# Binding the strands and loops of a cyanobacterial ferredoxin

The site on this cyanobacterial 2Fe-2S ferredoxin is chemically mixed. Aromatic rings lie among arginines, glutamines and the exposed backbone of a glycine-rich loop, so a binder has to cover nonpolar surface without leaving polar groups buried and unpaired. The starting point is a helical minibinder of 63 residues. All structures and binding effects described here are computed, and however reasonable they look, none has been measured.

Target sequence: MSSKQVFVCQYQSCLAQGSAEVLAAFLESSDAEVSIVASGCQGQCNLGPTVRILPDEIWYCRVKPQDVETIVHSHLQEDHPVDRLLHPRFHPSYSTP

Starting binder: GPMSYDEFRRMYERMSDEEIEAMRKRMLELDRLRIENQAGEDPEFIAMMNGLFDVWAERRRRQ

This is the structural model for those sequences.
């Protein structure tokens, strides 16, 4: 059983922003143990394409096809989420100077 | 009629931090089920979820 699931939003606004190519990139780059799932609307219209990774509960936004290799290597293989892509609604940063 | 984002926000802003955290966990599970089942756009559900997470995130940022 795969230990991680990657949900790539394939709803209209994310598709308009290139999420079909993001989904294809995940399917091409990911380990066979990772489940890549086309998902319904995640409600994040202006921040698409959005990607949610479970069980980690990491939400990425504005994901482009060229970002996918970084997510696969850094997050999926090495357990280091890609901070620059984190969705601010779901991953608020602590205030730091 | 269906509630707006602003109406949901006002509701959440009156809740305790404990109530918000419990609702956040519940909402994540509900949304997981929605997206696994290829749910389309549901504007009221989206407003409900975004309102909750915006209030939650704002509380996490405050000093």
């Amino acid at each position: 059983m795969s230990s991680k699931q990657v949900f790539v939003c394939q709803y209209q606004s994310c598709l308009a922003q290139g999420s079909a190519e993001v989904l294809a990139a995940f399917l091409e780059s990911s380990d066979a143990e990772v489940s890549i799932v086309a998902s319904g609307c995640q409600g994040q219209c202006n921040l698409g394409p959005t990607v949610r990774i479970l069980p980690d509960e990491i939400w990425y936004c504005r994901v482009k096809p060229q970002d996918v290799e970084t997510i696969v290597h850094s997050h999926l293989q090495e357990d280091h989420p890609v901070d620059r892509l984190l969705h601010p609604r779901f991953h608020p940063s602590y205030s730091t100077p | 009629g269906p509630m707006s984002y602003d109406e949901f926000r006002r509701m959440y802003e009156r809740m305790s931090d404990e109530e918000i955290e419990a609702m956040r966990k519940r909402m994540l599970e509900l949304d997981r089920l929605r997206i696994e089942n290829q749910a389309g756009e549901d504007p009221e559900f989206i407003a409900m979820m975004n309102g909750l997470f915006d209030v939650w995130a704002e509380r996490r940022r405050r000093q």

The binder's second helix lies across the target's strands, near Phe7, Arg52 and Trp59. The loop that follows runs beside target Gly40 and Cys41, and the third helix faces target Gln44, Arg89, Phe90 and Pro92. Each variant is built on the running best and compared with it.

## The edges of the site

E41K, in the binder's loop, is predicted to be neutral, and the starting design stays the running best. Lysine rests against target Tyr11 and Cys41 as glutamate did, although the backbone hydrogen bond to Tyr11 goes. Binder Met49 also settles against target Trp59 and Phe90. Since the charge can be reversed, it probably matters little here.

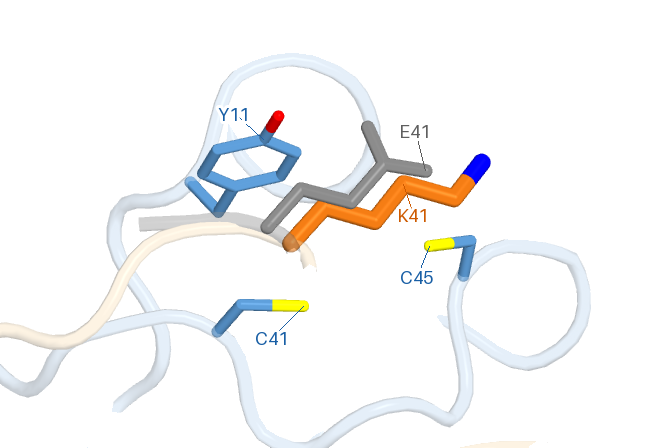
E41K beside target Tyr11, Cys41 and Cys45, with the old side chain gray, the new one orange and the target's residues blue. In every panel, a dashed line is a polar contact in that particular model; some don't hold up in repeat predictions, and the text doesn't count them.

A57E, in the third helix, is strongly disfavored by the calculation. The alanine sat against target Pro92, whereas the variant has no reliable placement on the target. One possible reason is that a carboxylate is poorly accommodated between a proline ring and nearby backbone carbonyls.

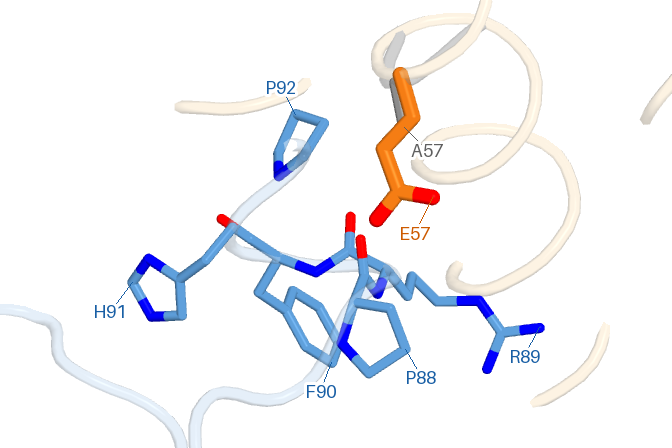
A57E overlaid on the earlier pose, with target residues Pro88 through Pro92.

R32Q/E36W/I46L is predicted to be very damaging. In the second helix, Arg32 had hydrogen-bonded to target Gln5 and touched Leu54, while Glu36 lay against target Phe7. Ile46, in the third helix, covered target Gly43. No dependable complex emerges, and the blame cannot be divided among the edits.

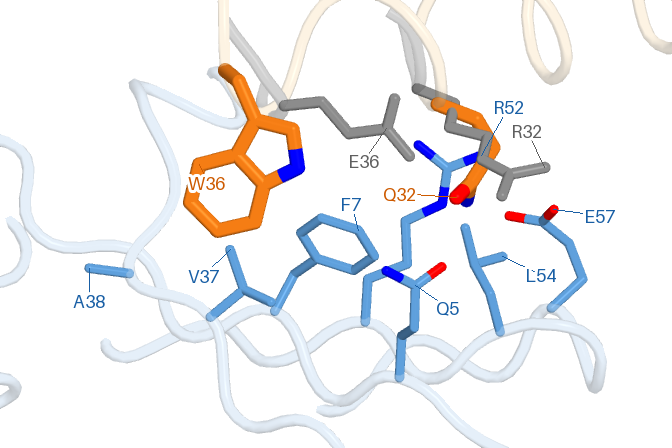
R32Q and E36W overlaid on the earlier pose, near target Gln5, Phe7 and Leu54.

The calculation disfavors R34K, in the second helix. Arginine donated a hydrogen bond to the backbone of target Cys41, but the shorter lysine makes no lasting contact. Binder Met49 gains contact with target Trp59, while Ile35 loses its hold on target Ser39 and Gly40, and Glu36 leaves Phe7. Positive charge alone seems insufficient to keep this stretch seated.

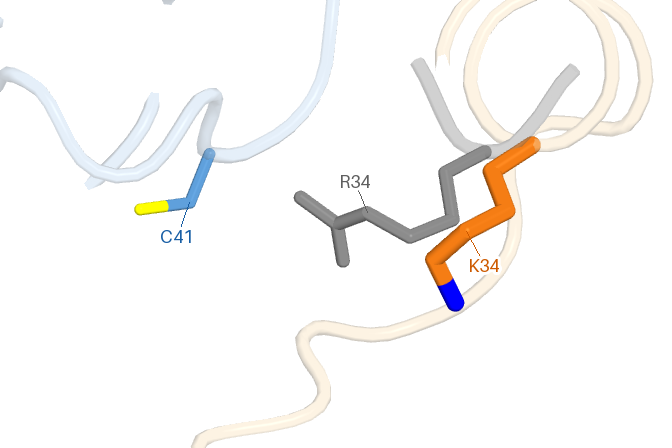
R34K next to target Cys41.

## The aromatic patch and the Cys41 loop

M49F, in the third helix, is predicted to be beneficial and becomes the running best. Methionine only grazed target Gln42, Gln44 and Phe90, whereas phenylalanine lies against both Trp59 and Phe90. A broad, rigid ring probably fills this aromatic patch more consistently than a flexible chain, outweighing the loss of binder Gln38's contact with target Ser39.

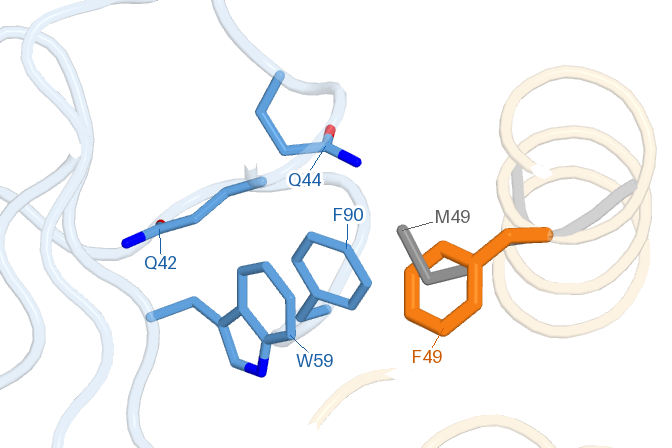
M49F among target Gln42, Gln44, Trp59 and Phe90.

For E41D/A57I/R60L, the predicted effect is severely deleterious. Binder Glu41 had met target Tyr11 and Cys41, and both Ala57 and Arg60 had touched target Pro92. The edits disturb two separate parts of the interface, and without a trustworthy model of the complex none can be singled out.

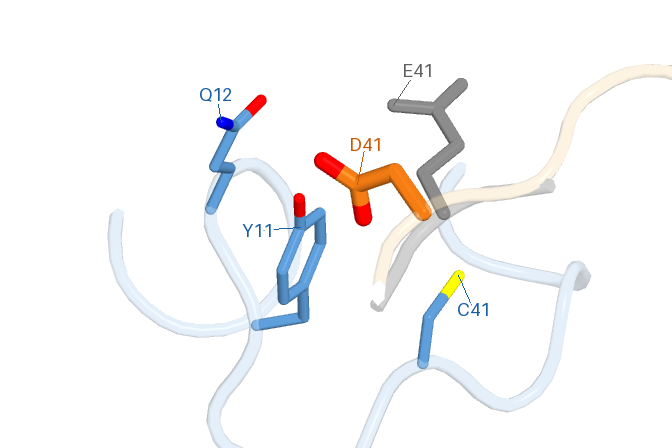
E41D overlaid on the earlier pose, with target Tyr11, Gln12 and Cys41.

E41I is predicted to be damaging. Isoleucine still touches target Tyr11 but gives up the backbone hydrogen bond to it and the contact with Cys41. Backbone bonds from binder Ala39 to target Cys41 and from binder Leu28 to target Arg52 also vanish. Given that lysine was tolerated, branching close to the backbone may be what unsettles the loop.

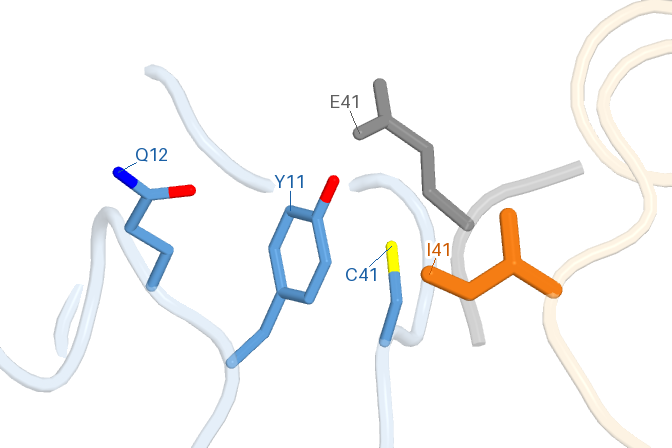
E41I beside target Tyr11, Gln12 and Cys41.

R34D is heavily disfavored by the calculation. In the running best, Arg34 only brushes target Cys41, and aspartate does little more with Gln42. Binder Glu41 gains a hydrogen bond to target Tyr11, but Ile35 leaves target Gln42, Glu36 leaves Phe7, and Ala39 loses its backbone bond to Cys41. As with lysine, the losses suggest that arginine supports its neighbors.

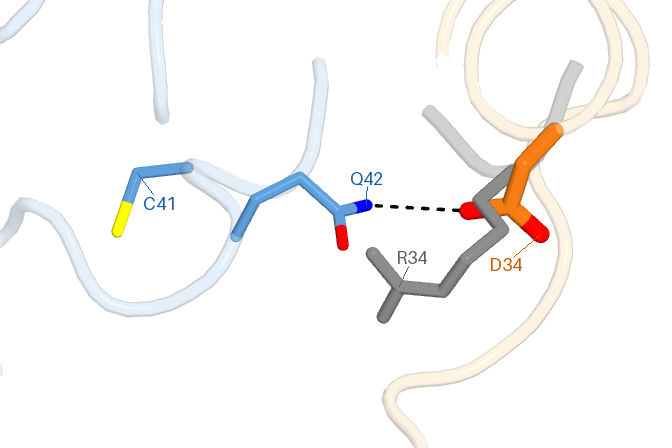
R34D with target Cys41 and Gln42.

F53W, in the third helix, is predicted to be highly deleterious. Tryptophan meets target Arg89 and Phe90 just as phenylalanine did. Farther along, however, binder Trp56 comes off target Phe90 and Arg60 comes off Pro92, although Ile35 gains contact with target Arg52. The larger ring may prop the helix away from the surface.

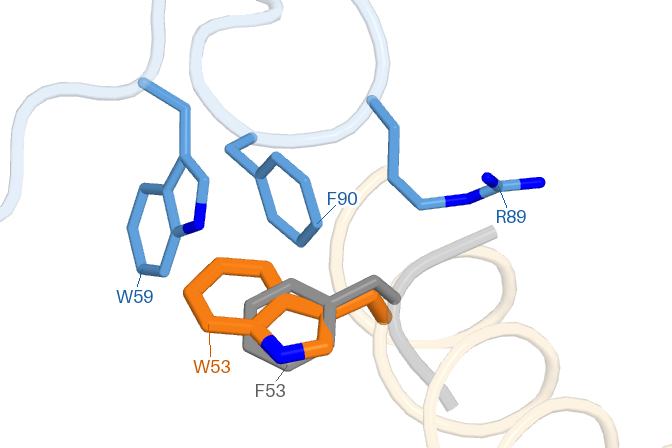
F53W near target Trp59, Arg89 and Phe90.

F53M is favored by the calculation and is carried forward with Phe49. Methionine keeps the same partners, target Arg89 and Phe90, so the contacts alone do not explain the gain. Together with the tryptophan result, it suggests a tight space that a slim, flexible side chain fits best.

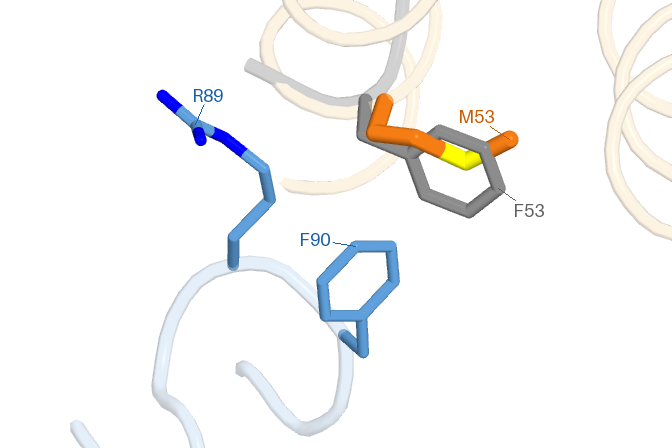
F53M against target Arg89 and Phe90.

## Gln44 and the strand surface

The calculation strongly disfavors N50Y. From the third helix, asparagine hydrogen-bonds to target Gln44, Arg89 and the backbone of Gly43. The tyrosine variant finds no convincing binding position. A compact amide can both donate and accept hydrogen bonds at short range, which a long aromatic side chain probably cannot reproduce here.

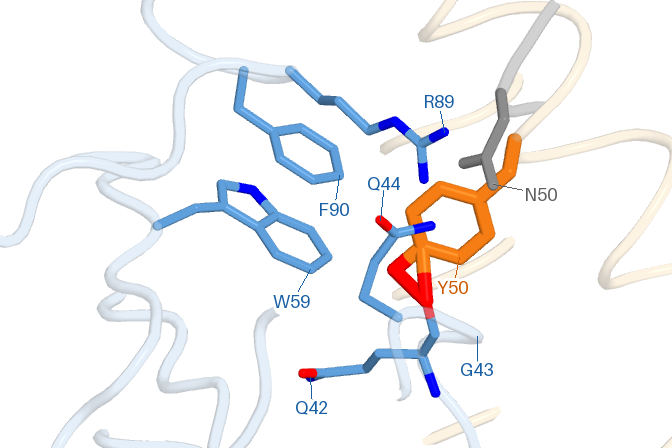
N50Y with target Gly43, Gln44, Arg89 and their neighbors.

R32M/I35F/F49L is predicted to be severely damaging. It replaces Arg32, which touches target Leu54, and Phe49, which covers target Trp59 and Phe90. It also enlarges Ile35, which nestles among target Phe7, Ser39, Gly40 and Gln42 while bonding backbone to backbone with Gly40. The resulting complex is too uncertain to show which edit matters.

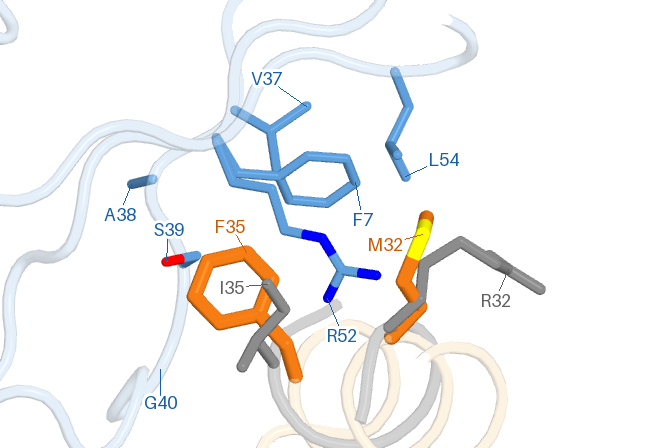
I35F and R32M overlaid on the earlier pose, near target Phe7, Ser39, Gly40 and Leu54.

A large deleterious effect is predicted for R32I/I35S/N50G. Serine offers much less nonpolar surface than Ile35, glycine removes the hydrogen-bonding amide of Asn50, and isoleucine shortens the residue facing target Leu54. Any of these might contribute, as the variant cannot be placed with confidence.

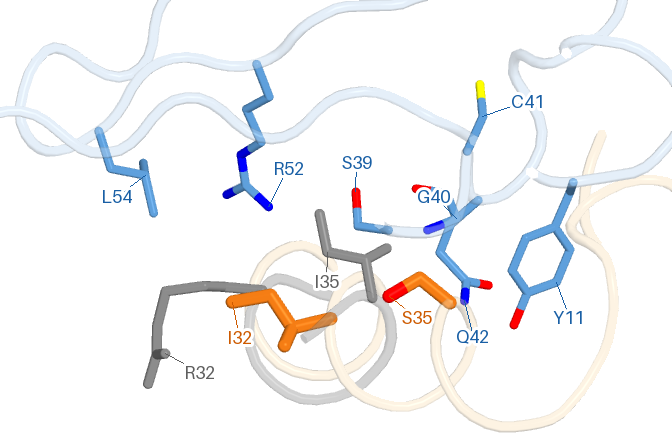
I35S and R32I with target Ser39, Gly40, Gln42 and Leu54.

I35R is predicted to be very damaging. Isoleucine's close fit against target Phe7 and the Ser39 to Gln42 stretch gives way to a model with no well-defined binding mode. This single edit suggests that the hollow is ill suited to a long, charged side chain, particularly with target Arg52 nearby.

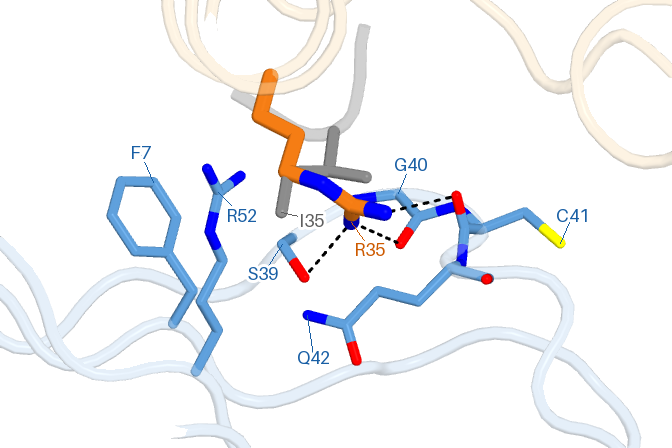
I35R among target Phe7, Ser39, Gly40, Gln42 and Arg52.

D31N, in the second helix, is predicted to be tolerated with essentially no change, so the running best keeps its aspartate. The salt bridge to target Arg52 disappears, and asparagine only skims Gln42, Arg52 and Trp59. That ion pair apparently adds little, perhaps because its attraction is offset by the cost of shedding water.

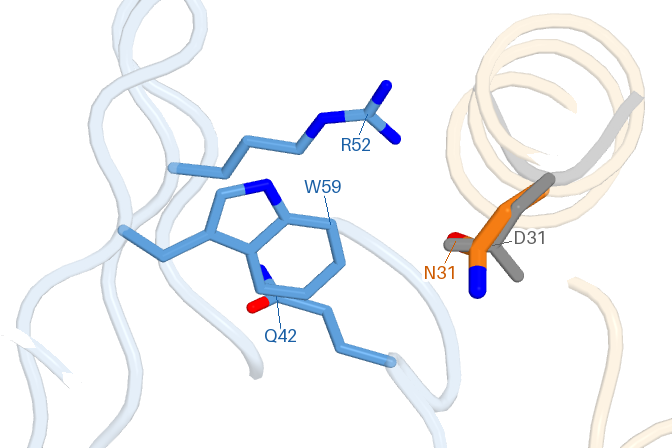
D31N near target Gln42, Arg52 and Trp59.

## Backbone pairing and the Pro92 loop

A39L, in the binder's loop, is sharply disfavored by the calculation. Leucine touches target Ser39 and Gly40 but forfeits alanine's backbone bond to Cys41. The bonds from binder Ile35 to target Gly40 and from binder Gln38 to target Ala38 go too. New hydrogen bonds from binder Glu41 to target Tyr11 and from Arg61 to target Pro88 do not compensate. The extra bulk probably pries the paired backbones apart.

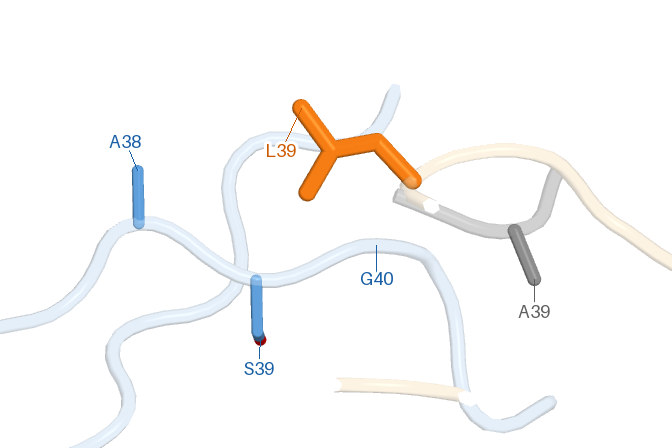
A39L beside target Ala38, Ser39 and Gly40.

W56Y, in the third helix, is predicted to be strongly deleterious. Tyrosine touches target Pro92, as tryptophan did, so the local contacts say little. Elsewhere, binder Arg24, Leu28 and Asp31 gain contacts with target Phe90, Trp59 and Gln42 respectively, while Ile35 and Ala39 lose their backbone bonds to target Gly40 and Cys41. The smaller ring may let the whole binder shift.

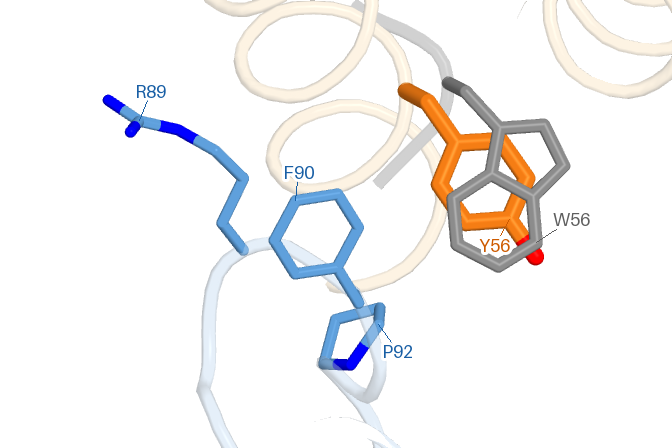
W56Y with target Arg89, Phe90 and Pro92.

D31N/P43L/A57N is predicted to be advantageous and becomes the running best. Asn31 trades the Arg52 salt bridge for a hydrogen bond to the backbone of target Gln42. Position 43, in the third helix, makes no persistent target contact as either proline or leucine. Asn57 keeps the Pro92 contact and adds hydrogen bonds to the backbone of target Pro88 and Arg89, where an amide can donate as glutamate could not. Binder Leu28 and Glu41 also regain contact with target Trp59 and Cys41. Asn57 is a plausible contributor, since D31N alone was neutral, but the gain belongs to the set.

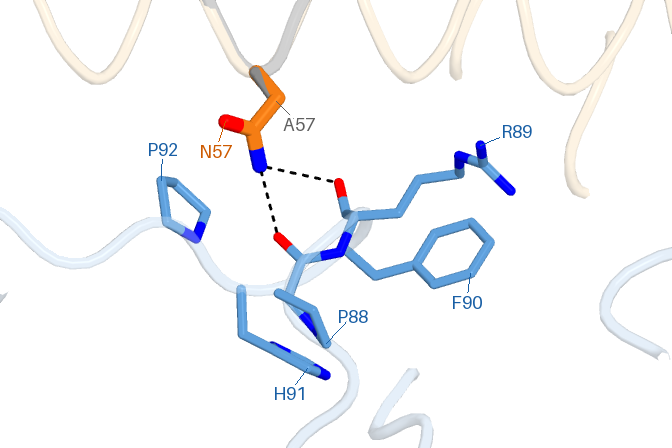
A57N with target residues Pro88 through Pro92.

E36W/E41F/N57M is greatly disfavored by the calculation. Large rings replace the glutamates that met target Phe7, Tyr11 and Cys41, and methionine cannot make Asn57's hydrogen bonds. No credible complex results, and the individual effects remain unresolved.

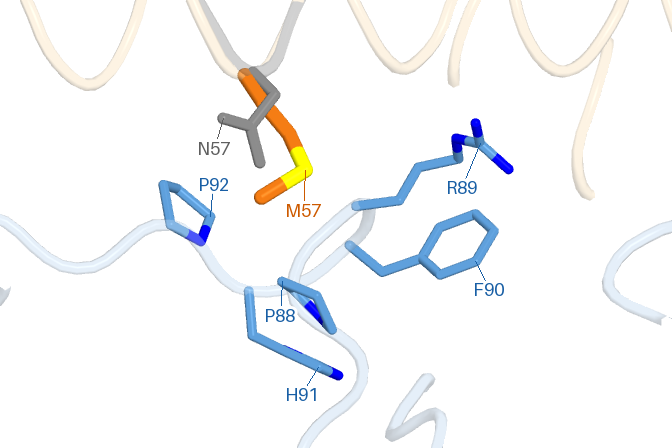
N57M overlaid on the earlier pose, with target residues Pro88 through Pro92.

## What the target asks of a binder

The best design overall carries D31N/P43L/M49F/F53M/A57N. It is predicted to bind far better than the start, with a confidently modelled interface.

Final binder: GPMSYDEFRRMYERMSDEEIEAMRKRMLELNRLRIENQAGEDLEFIAMFNGLMDVWNERRRRQ

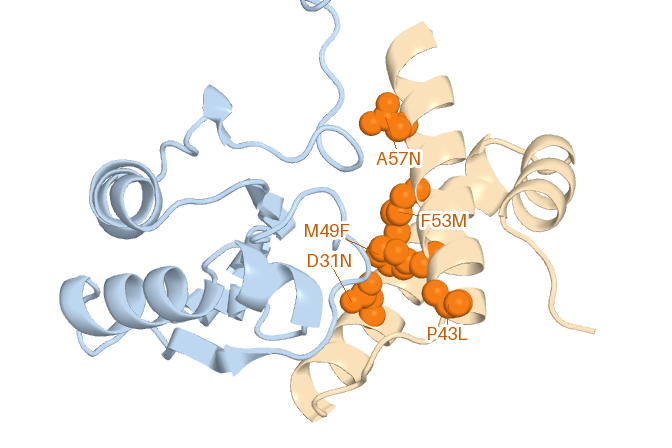
The final complex, with the target pale blue, the binder pale orange and the side chains that differ from the start as orange spheres.

The predictions favor a binder that stays paired with the target's backbone from Ala38 to Cys41, using a compact, nonpolar Ile35 and a small Ala39. Arg34 appears to support this arrangement, and position 41 accepts a long side chain of either charge. The salt bridge to target Arg52 looks dispensable.

In the third helix, the predictions favor Phe49 against target Trp59 and Phe90, a slender Met53 beside Arg89 and Phe90, and Trp56 over Pro92. Asn50 suits the polar groups of target Gly43, Gln44 and Arg89. Asn57 fits the Pro88 and Arg89 backbone, though it is favored only as part of a combination.

The calculations argue against extra bulk at binder positions 39, 50 and 53, arginine at 35, glutamate at 57, isoleucine at 41, and replacing Arg34 or Trp56. Added contacts are a poor trade when they cost the backbone hydrogen bonds to target Gly40 and Cys41.